The binder covered a mostly nonpolar surface of an SCP2 domain-containing protein from Chloroflexota, where helices bearing valine, phenylalanine and methionine side chains lie beside a strand and loops. Nothing was measured: all structures and outcomes described here were computed predictions.

Target sequence: MPSALSTRVALELLFSLRGDAHLMNVADIFDEMVRLFPAEKATGLRARFLFRLGGEQGGDWTITIADQTCSVTPGLTEKPDVTISMDITDFLKMVRGELPPVVAFMQGKLKLQGDMDKAMKLQELFASIGTER

Starting design, an 82-residue minibinder: DDFSEEEQREGQYYIMDSGYKELLEKAREKGNISAEEAEERYRRFREAFAEFRRAADAGSEEEAEARAELLRFFDELAKLAA

Predicted structure:
Amino acid sequence: MPSALSTRVALELLFSLRGDAHLMNVADIFDEMVRLFPAEKATGLRARFLFRLGGEQGGDWTITIADQTCSVTPGLTEKPDVTISMDITDFLKMVRGELPPVVAFMQGKLKLQGDMDKAMKLQELFASIGTER
Amino acid sequence: DDFSEEEQREGQYYIMDSGYKELLEKAREKGNISAEEAEERYRRFREAFAEFRRAADAGSEEEAEARAELLRFFDELAKLAA
């Protein structure tokens, strides 16, 4: 591949194109996150993450990571390793970088249940996207 | 099949500490704090964090106040990292 946009640059472009008022829907967001997934940093991670988003356009989405591959499916068919619960408006702020995940957690806007070791690994994975050059 | 309260608390403590460090790095990248200021903020955070961990591990009535103090650390730093 010729020189490609770095994950950080791609994320900044996503913010620029979508803006605070322009993010479309959750499915598109998960699709973009799957596209931007830093596979090289996910070695050894095998987990199902359930995102339970409350609110009018909310719902359940399962992010499956295994063999350095990330996929998304609506709903849940098997027990997740980690459940992340939050309102859809807070989730959108978090994706746009307006609400740091740790702040959302401290404010009670993001609730975590399940395998905390896997939750920590997910947090570290997304943090590397934000700080990668 | 369920994780103990202690295991969940320890994982959450790691998330809090690593999250604060991440915010410090972002604030430095934006030029809003110096390296010396980041070091001082982390030191003060670690003192408040130790108080919170002690209260949370003990189930103390002081846990809620200690958590509120930590939230102030996070809220202030988040503005500098934004």

The binder met this surface chiefly through helices 1 and 3. Each variant was made from, and compared with, the current lead, initially the starting design.

The first variant was p.Asp1Tyr + p.Phe3Tyr + p.Gly19Asp + p.Leu23Pro. Binder Asp1 and Gly19 had grazed target Lys79 and Val102, respectively, while Phe3 lay against target Gly114 and Asp115, and Leu23 against target Pro100 and Val102. The modelled interface deteriorated sharply, and the binder could not be placed reliably. Proline may have disrupted helix 1, or aspartate may have suited its nonpolar neighbour poorly.

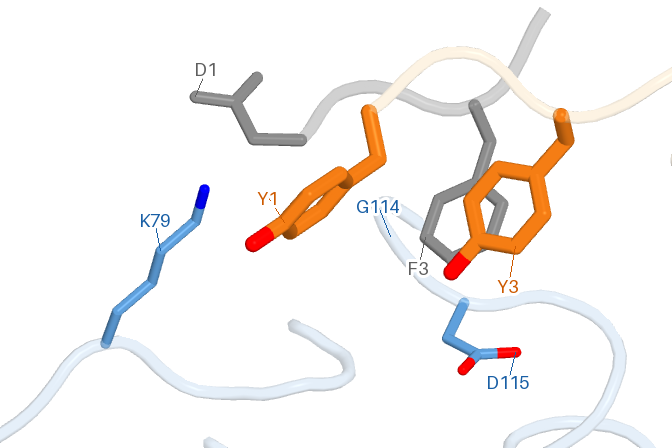
Substitutions p.Phe3Tyr and p.Asp1Tyr on the earlier pose near target Lys79, Gly114 and Asp115, with old side chains gray, new ones orange and target residues blue. Dashes in these pictures mark polar contacts in a single prediction; the description keeps to bonds found in a majority of the models.

In p.Phe3Pro + p.Gln12Glu + p.Glu29Arg + p.Leu71Lys, the binder gave up Phe3, Gln12 against target Phe105, Glu29 outside the interface, and Leu71 against target Met106 and Gln107. The modelled interface improved, making this the current lead. Pro3, Glu12 and Lys71 retained target Gly114, Phe105 and Gln107, respectively, and Arg29 made no lasting contact. Binder Gln8 gained a hydrogen bond to the backbone of target Leu112, which may have helped, but no single substitution could be credited.

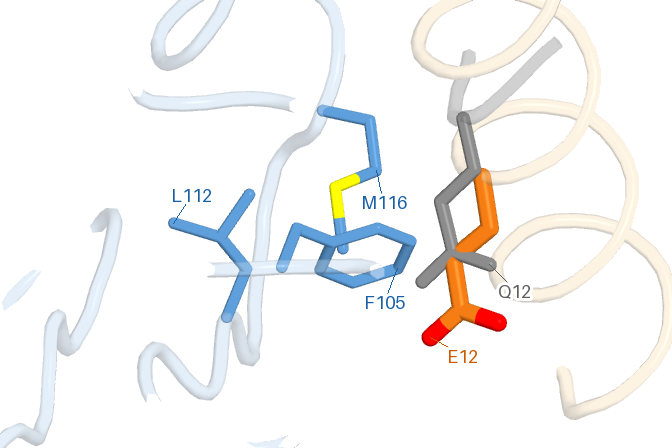
Substitution p.Gln12Glu beside target Phe105, Leu112 and Met116.

Next came p.Asp2Asn + p.Pro3Ser + p.Asp75Glu + p.Ala78Ile. Binder Asp2 had formed a salt bridge with target Lys79, Pro3 touched target Gly114, Asp75 hydrogen-bonded to target Gln107, and Ala78 skimmed target Val103. A large deterioration of the modelled interface followed. Ile78 reached Val103 and binder Lys71 shifted from Gln107 to target Met106, but the other new residues lost their partners. Those losses probably outweighed the added packing.

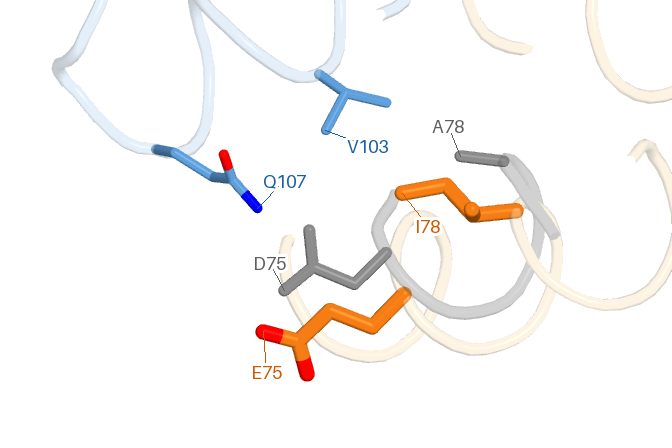
Substitutions p.Ala78Ile and p.Asp75Glu with target Val103 and Gln107.

Variant p.Met16Arg + p.Glu22Asp + p.Leu70Met + p.Lys71Asp altered both contacting helices. Binder Met16 had rested on target Phe105 and Met106, and Lys71 on target Gln107; Glu22 and Leu70 only brushed target Gln123 and Met106, respectively. The modelled interface deteriorated severely, leaving no dependable arrangement. Forcing charged arginine against nonpolar side chains was one plausible cause.

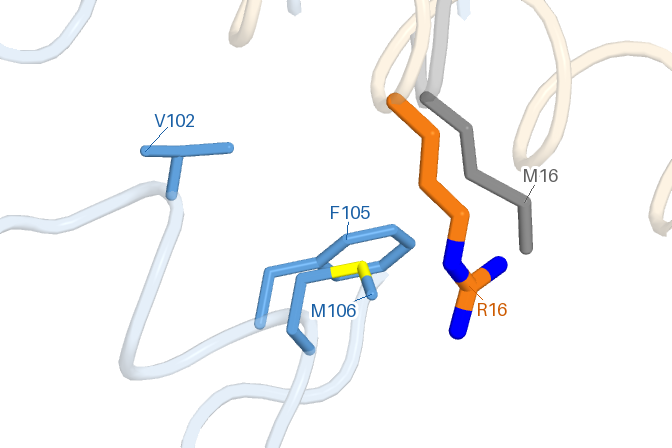
Substitution p.Met16Arg near target Val102, Phe105 and Met106.

The single substitution p.Leu23Val shortened a binder side chain spanning target Pro100 and Val102. The modelled interface deteriorated. Val23 kept only Pro100, although binder Phe74 picked up target Val103. Leucine's extra reach apparently mattered, and valine also tends to be less favourable in helices.

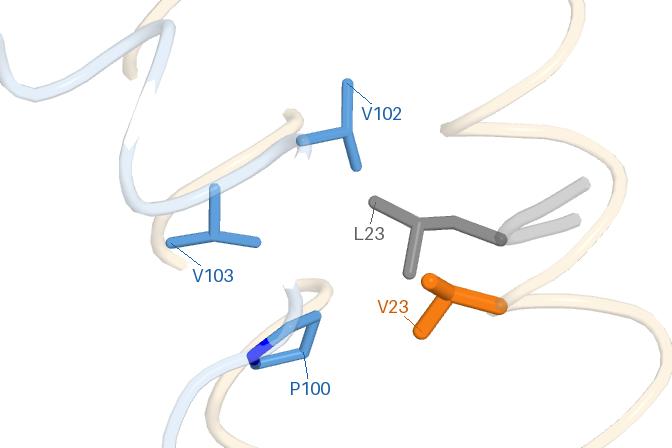
Substitution p.Leu23Val with target Pro100, Val102 and Val103.

In p.Glu12Ser + p.Glu22Pro + p.Leu70Met + p.Phe74Met, the binder residues replaced were Glu12 against target Phe105, the marginal Glu22 and Leu70, and Phe74 against target Val102 and Met106. The modelled interface deteriorated greatly, and the binder's position became uncertain. A helical proline and the loss of an aromatic ring were both possible explanations.

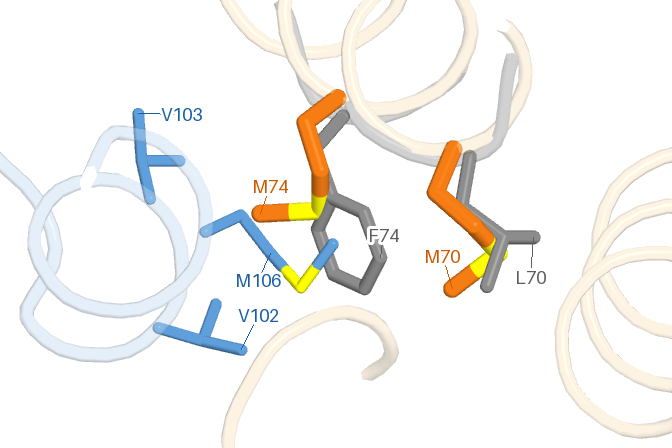
Substitutions p.Phe74Met and p.Leu70Met, overlaid on the earlier pose near target Val102, Val103 and Met106.

Substitution p.Phe74Arg changed only the binder ring covering target Val102 and Met106. This brought a steep deterioration of the modelled interface, with no trustworthy placement. Arginine is costly to remove from water, and these nonpolar partners could offer its charge no compensation, suggesting that the site needed a hydrophobic group.

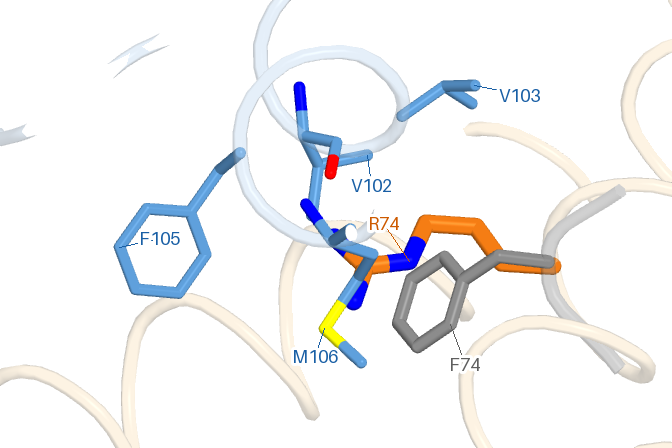
Substitution p.Phe74Arg, overlaid on the earlier pose near target Val102, Val103, Phe105 and Met106.

With p.Glu22Gln, the binder lost a charge that had lain just within reach of target Gln123. The modelled interface was essentially unchanged. Gln22 made the same glancing contact, so the charge seemed to contribute little.

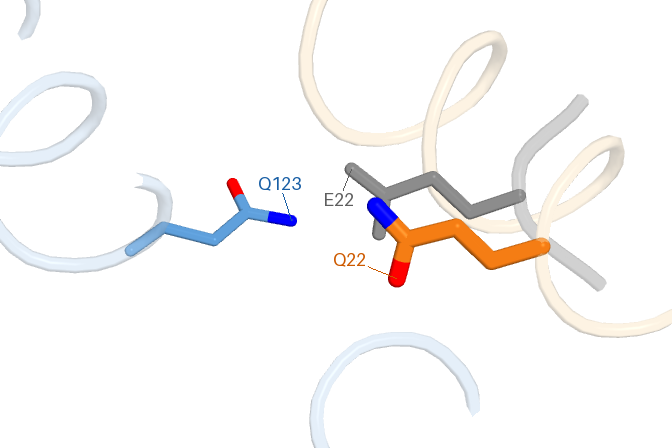
Substitution p.Glu22Gln beside target Gln123.

Substitution p.Leu70Phe enlarged a binder residue that had only brushed target Met106. The modelled interface deteriorated, even though Phe70 and binder Lys71 both now pressed against Met106. The contacts did not explain this result; more packing was not automatically better.

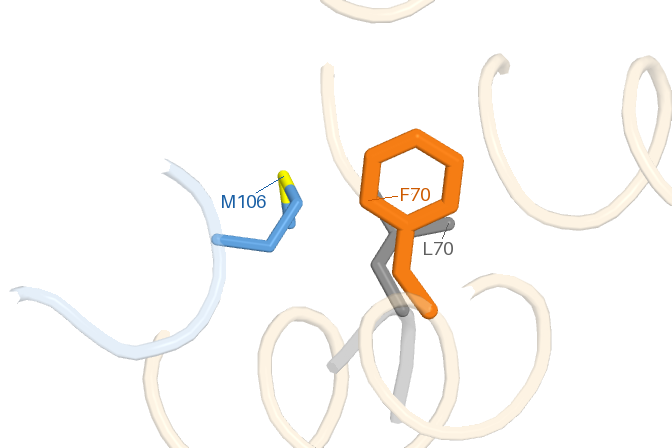
Substitution p.Leu70Phe beside target Met106.

In helix 1, p.Ile15Tyr replaced a binder residue lying against target Met120. The modelled interface improved greatly, and the variant became the current lead. Tyr15 nestled among target Val102, Phe105, Leu112, Met116 and Met120, and hydrogen-bonded to target Gln123 and the Val102 backbone, while binder Gln8 lost its packing with Met116. The ring probably filled a nonpolar hollow that isoleucine had left partly empty, with the hydroxyl finding polar partners.

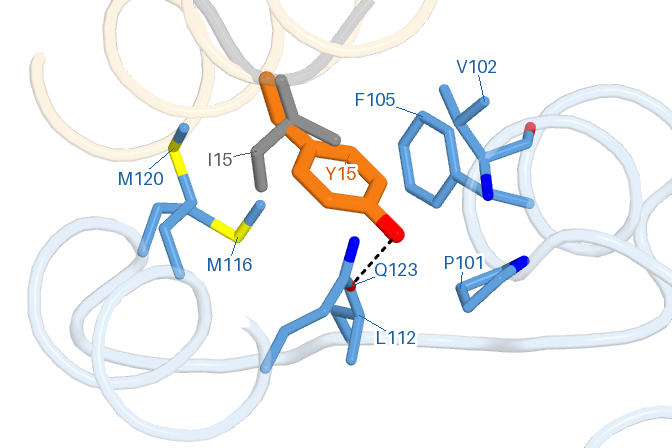
Substitution p.Ile15Tyr among target Val102, Phe105, Leu112, Met116, Met120 and Gln123.

Substitution p.Asp75Glu, now alone, lengthened the binder side chain hydrogen-bonded to target Gln107. Little changed in the standing of the modelled interface, and the lead was retained. Glu75 kept the bond and also leaned on Gln107, while binder Leu70 settled against target Met106. Either acid evidently served in this background.

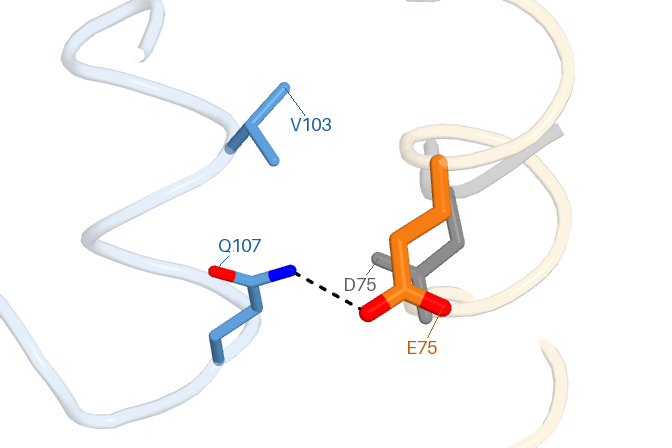
Substitution p.Asp75Glu with target Val103 and Gln107.

Variant p.Glu25Ala trimmed a helix 1 residue of the binder that had no persistent target partner. The modelled interface neither improved nor deteriorated appreciably. Ala25 likewise stayed clear of the target, which probably explained the indifference.

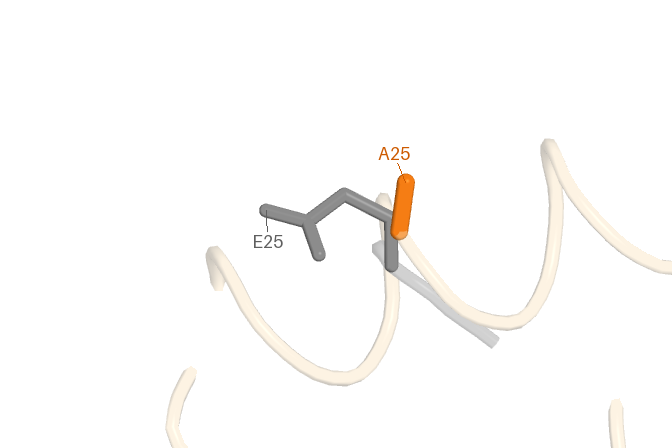
Substitution p.Glu25Ala, with no target residue near enough to draw.

The combination p.Gln8Leu + p.Tyr15Leu + p.Glu22His + p.Ala78Phe removed binder Gln8, hydrogen-bonded to the backbone of target Leu112 and Gly114, and Tyr15 from its hollow. Binder Glu22 and Ala78 had merely skimmed target Gln123 and Val103. The modelled interface deteriorated drastically, and no reliable complex emerged. Leucine side chains cannot form hydrogen bonds, so two anchors may have failed together.

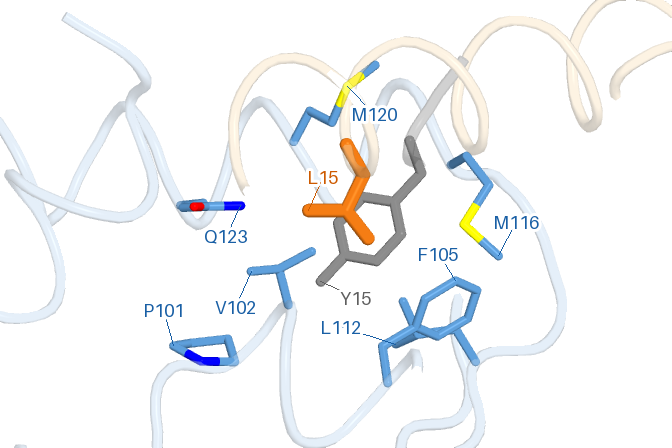
Substitution p.Tyr15Leu near target Val102, Phe105, Leu112, Met116, Met120 and Gln123.

Variant p.Gln8Glu + p.Tyr15Ile + p.Glu51Lys + p.Asp75Glu changed the same two binder anchors, along with Glu51, away from the target in helix 2, and Asp75, bonded to target Gln107. The deterioration of the modelled interface was large. Glu8 held only the target Gly114 backbone, Ile15 reached only target Met116 and Met120, Lys51 remained uninvolved, and Glu75 kept Gln107. Undoing the earlier tyrosine gain probably accounted for much of the loss.

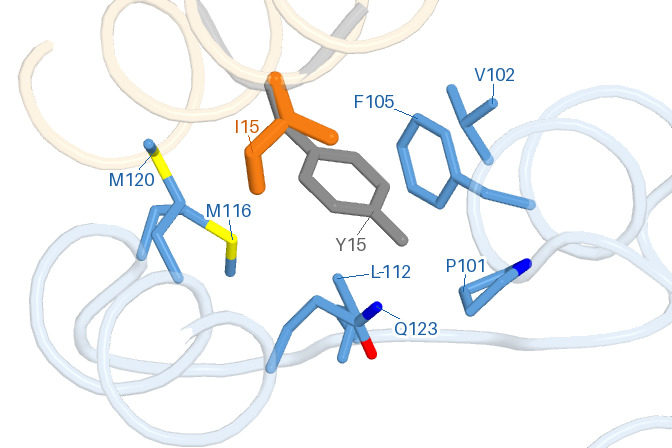
Substitution p.Tyr15Ile near target Val102, Phe105, Leu112, Met116, Met120 and Gln123.

On its own, p.Tyr15Leu exchanged the binder's hydrogen-bonding ring in the hollow for a smaller aliphatic group. The modelled interface deteriorated. Leu15 touched only target Met120, while binder Gln8 added packing with target Gln113. Hydrophobicity alone thus appeared insufficient. The decline was milder than in the combination containing Leu15, implicating its companion substitutions too.

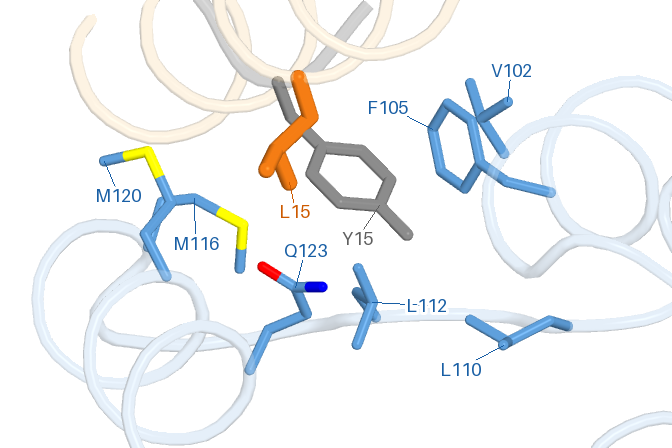
Substitution p.Tyr15Leu with target Val102, Phe105, Leu110, Leu112, Met116, Met120 and Gln123.

In p.Glu12Arg + p.Tyr15Lys + p.Phe74Gln + p.Asp75Glu, binder Glu12 had lain against target Phe105 and Met116, Tyr15 in the hollow, Phe74 over target Val102 and Met106, and Asp75 bonded to target Gln107. The modelled interface deteriorated heavily, and the prediction settled on no credible placement. Replacing both aromatic anchors with charged or polar groups was the likeliest cause.

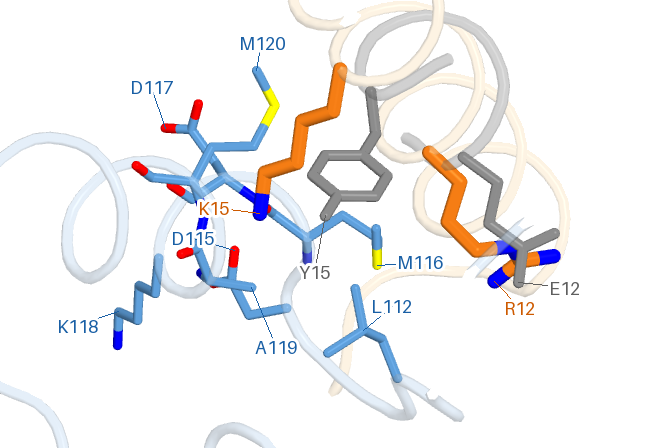
Substitutions p.Tyr15Lys and p.Glu12Arg, overlaid on the earlier pose near target Leu112, Met116, Asp117 and Met120.

Substitution p.Tyr14Arg replaced a binder ring resting on target Met120. The modelled interface improved, giving a new current lead. Arg14 formed a salt bridge with target Asp117, although binder Tyr15 lost its hydrogen bond to the target Val102 backbone. Unlike arginine at position 74, this one had an opposite charge within reach, which probably repaid the lost contacts.

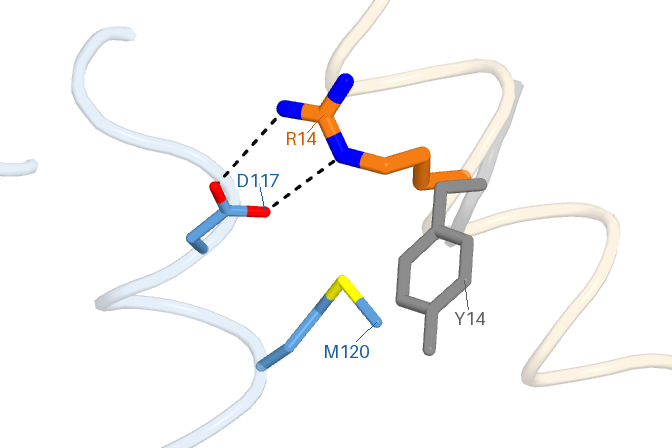
Substitution p.Tyr14Arg with target Asp117 and Met120.

With p.Pro3Tyr, an aromatic ring replaced the binder loop residue touching target Gly114. The modelled interface held roughly level, so Pro3 stayed. Tyr3 lay against Gly114 and target Asp115 and hydrogen-bonded to the latter; the contacts did not reveal why this brought no benefit.

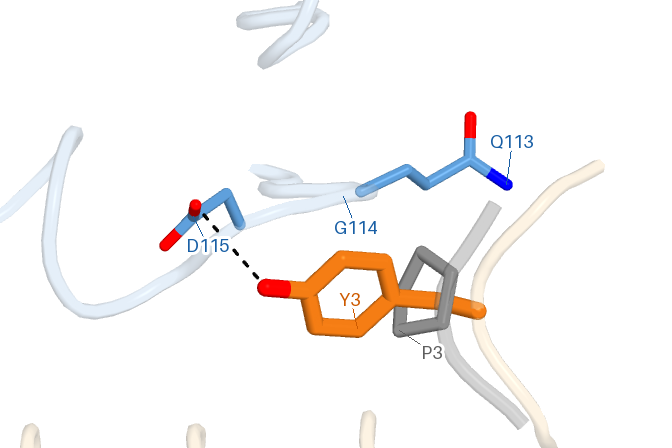
Substitution p.Pro3Tyr with target Gln113, Gly114 and Asp115.

The best design therefore carried p.Phe3Pro + p.Gln12Glu + p.Tyr14Arg + p.Ile15Tyr + p.Glu29Arg + p.Leu71Lys. Its modelled interface was greatly improved over the start and was predicted with confidence.

Final design: DDPSEEEQREGEYRYMDSGYKELLEKARRKGNISAEEAEERYRRFREAFAEFRRAADAGSEEEAEARAELKRFFDELAKLAA

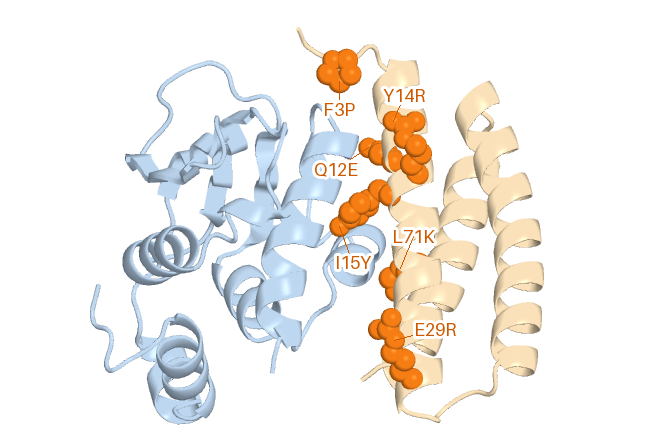
The final complex, with the target pale blue, the binder pale orange and side chains differing from the start as orange spheres.

The predictions favoured a binder built around two aromatic residues: tyrosine at position 15, filling the hollow lined by target Val102, Phe105, Leu112, Met116 and Met120 and bonding to Gln123, and phenylalanine at 74, covering Val102 and Met106. Binder Leu23 supplied useful nonpolar reach across target Pro100 and Val102, and Met16, never varied alone, covered target Phe105 and Met106.

Around this core, the predictions favoured polar groups with matching partners: binder Arg14 with target Asp117, and either acid at 75 with target Gln107. The best design also paired binder Asp2 with target Lys79, Gln8 with the target Leu112 and Gly114 backbone, and Arg67 with the target Phe105 backbone, though none was tested singly. Binder positions 3, 22 and 25 tolerated the single changes tried. The predictions argued against smaller aliphatic residues at 15 or 23, phenylalanine at 70, unpaired charge on the nonpolar core and, less certainly, proline within helix 1.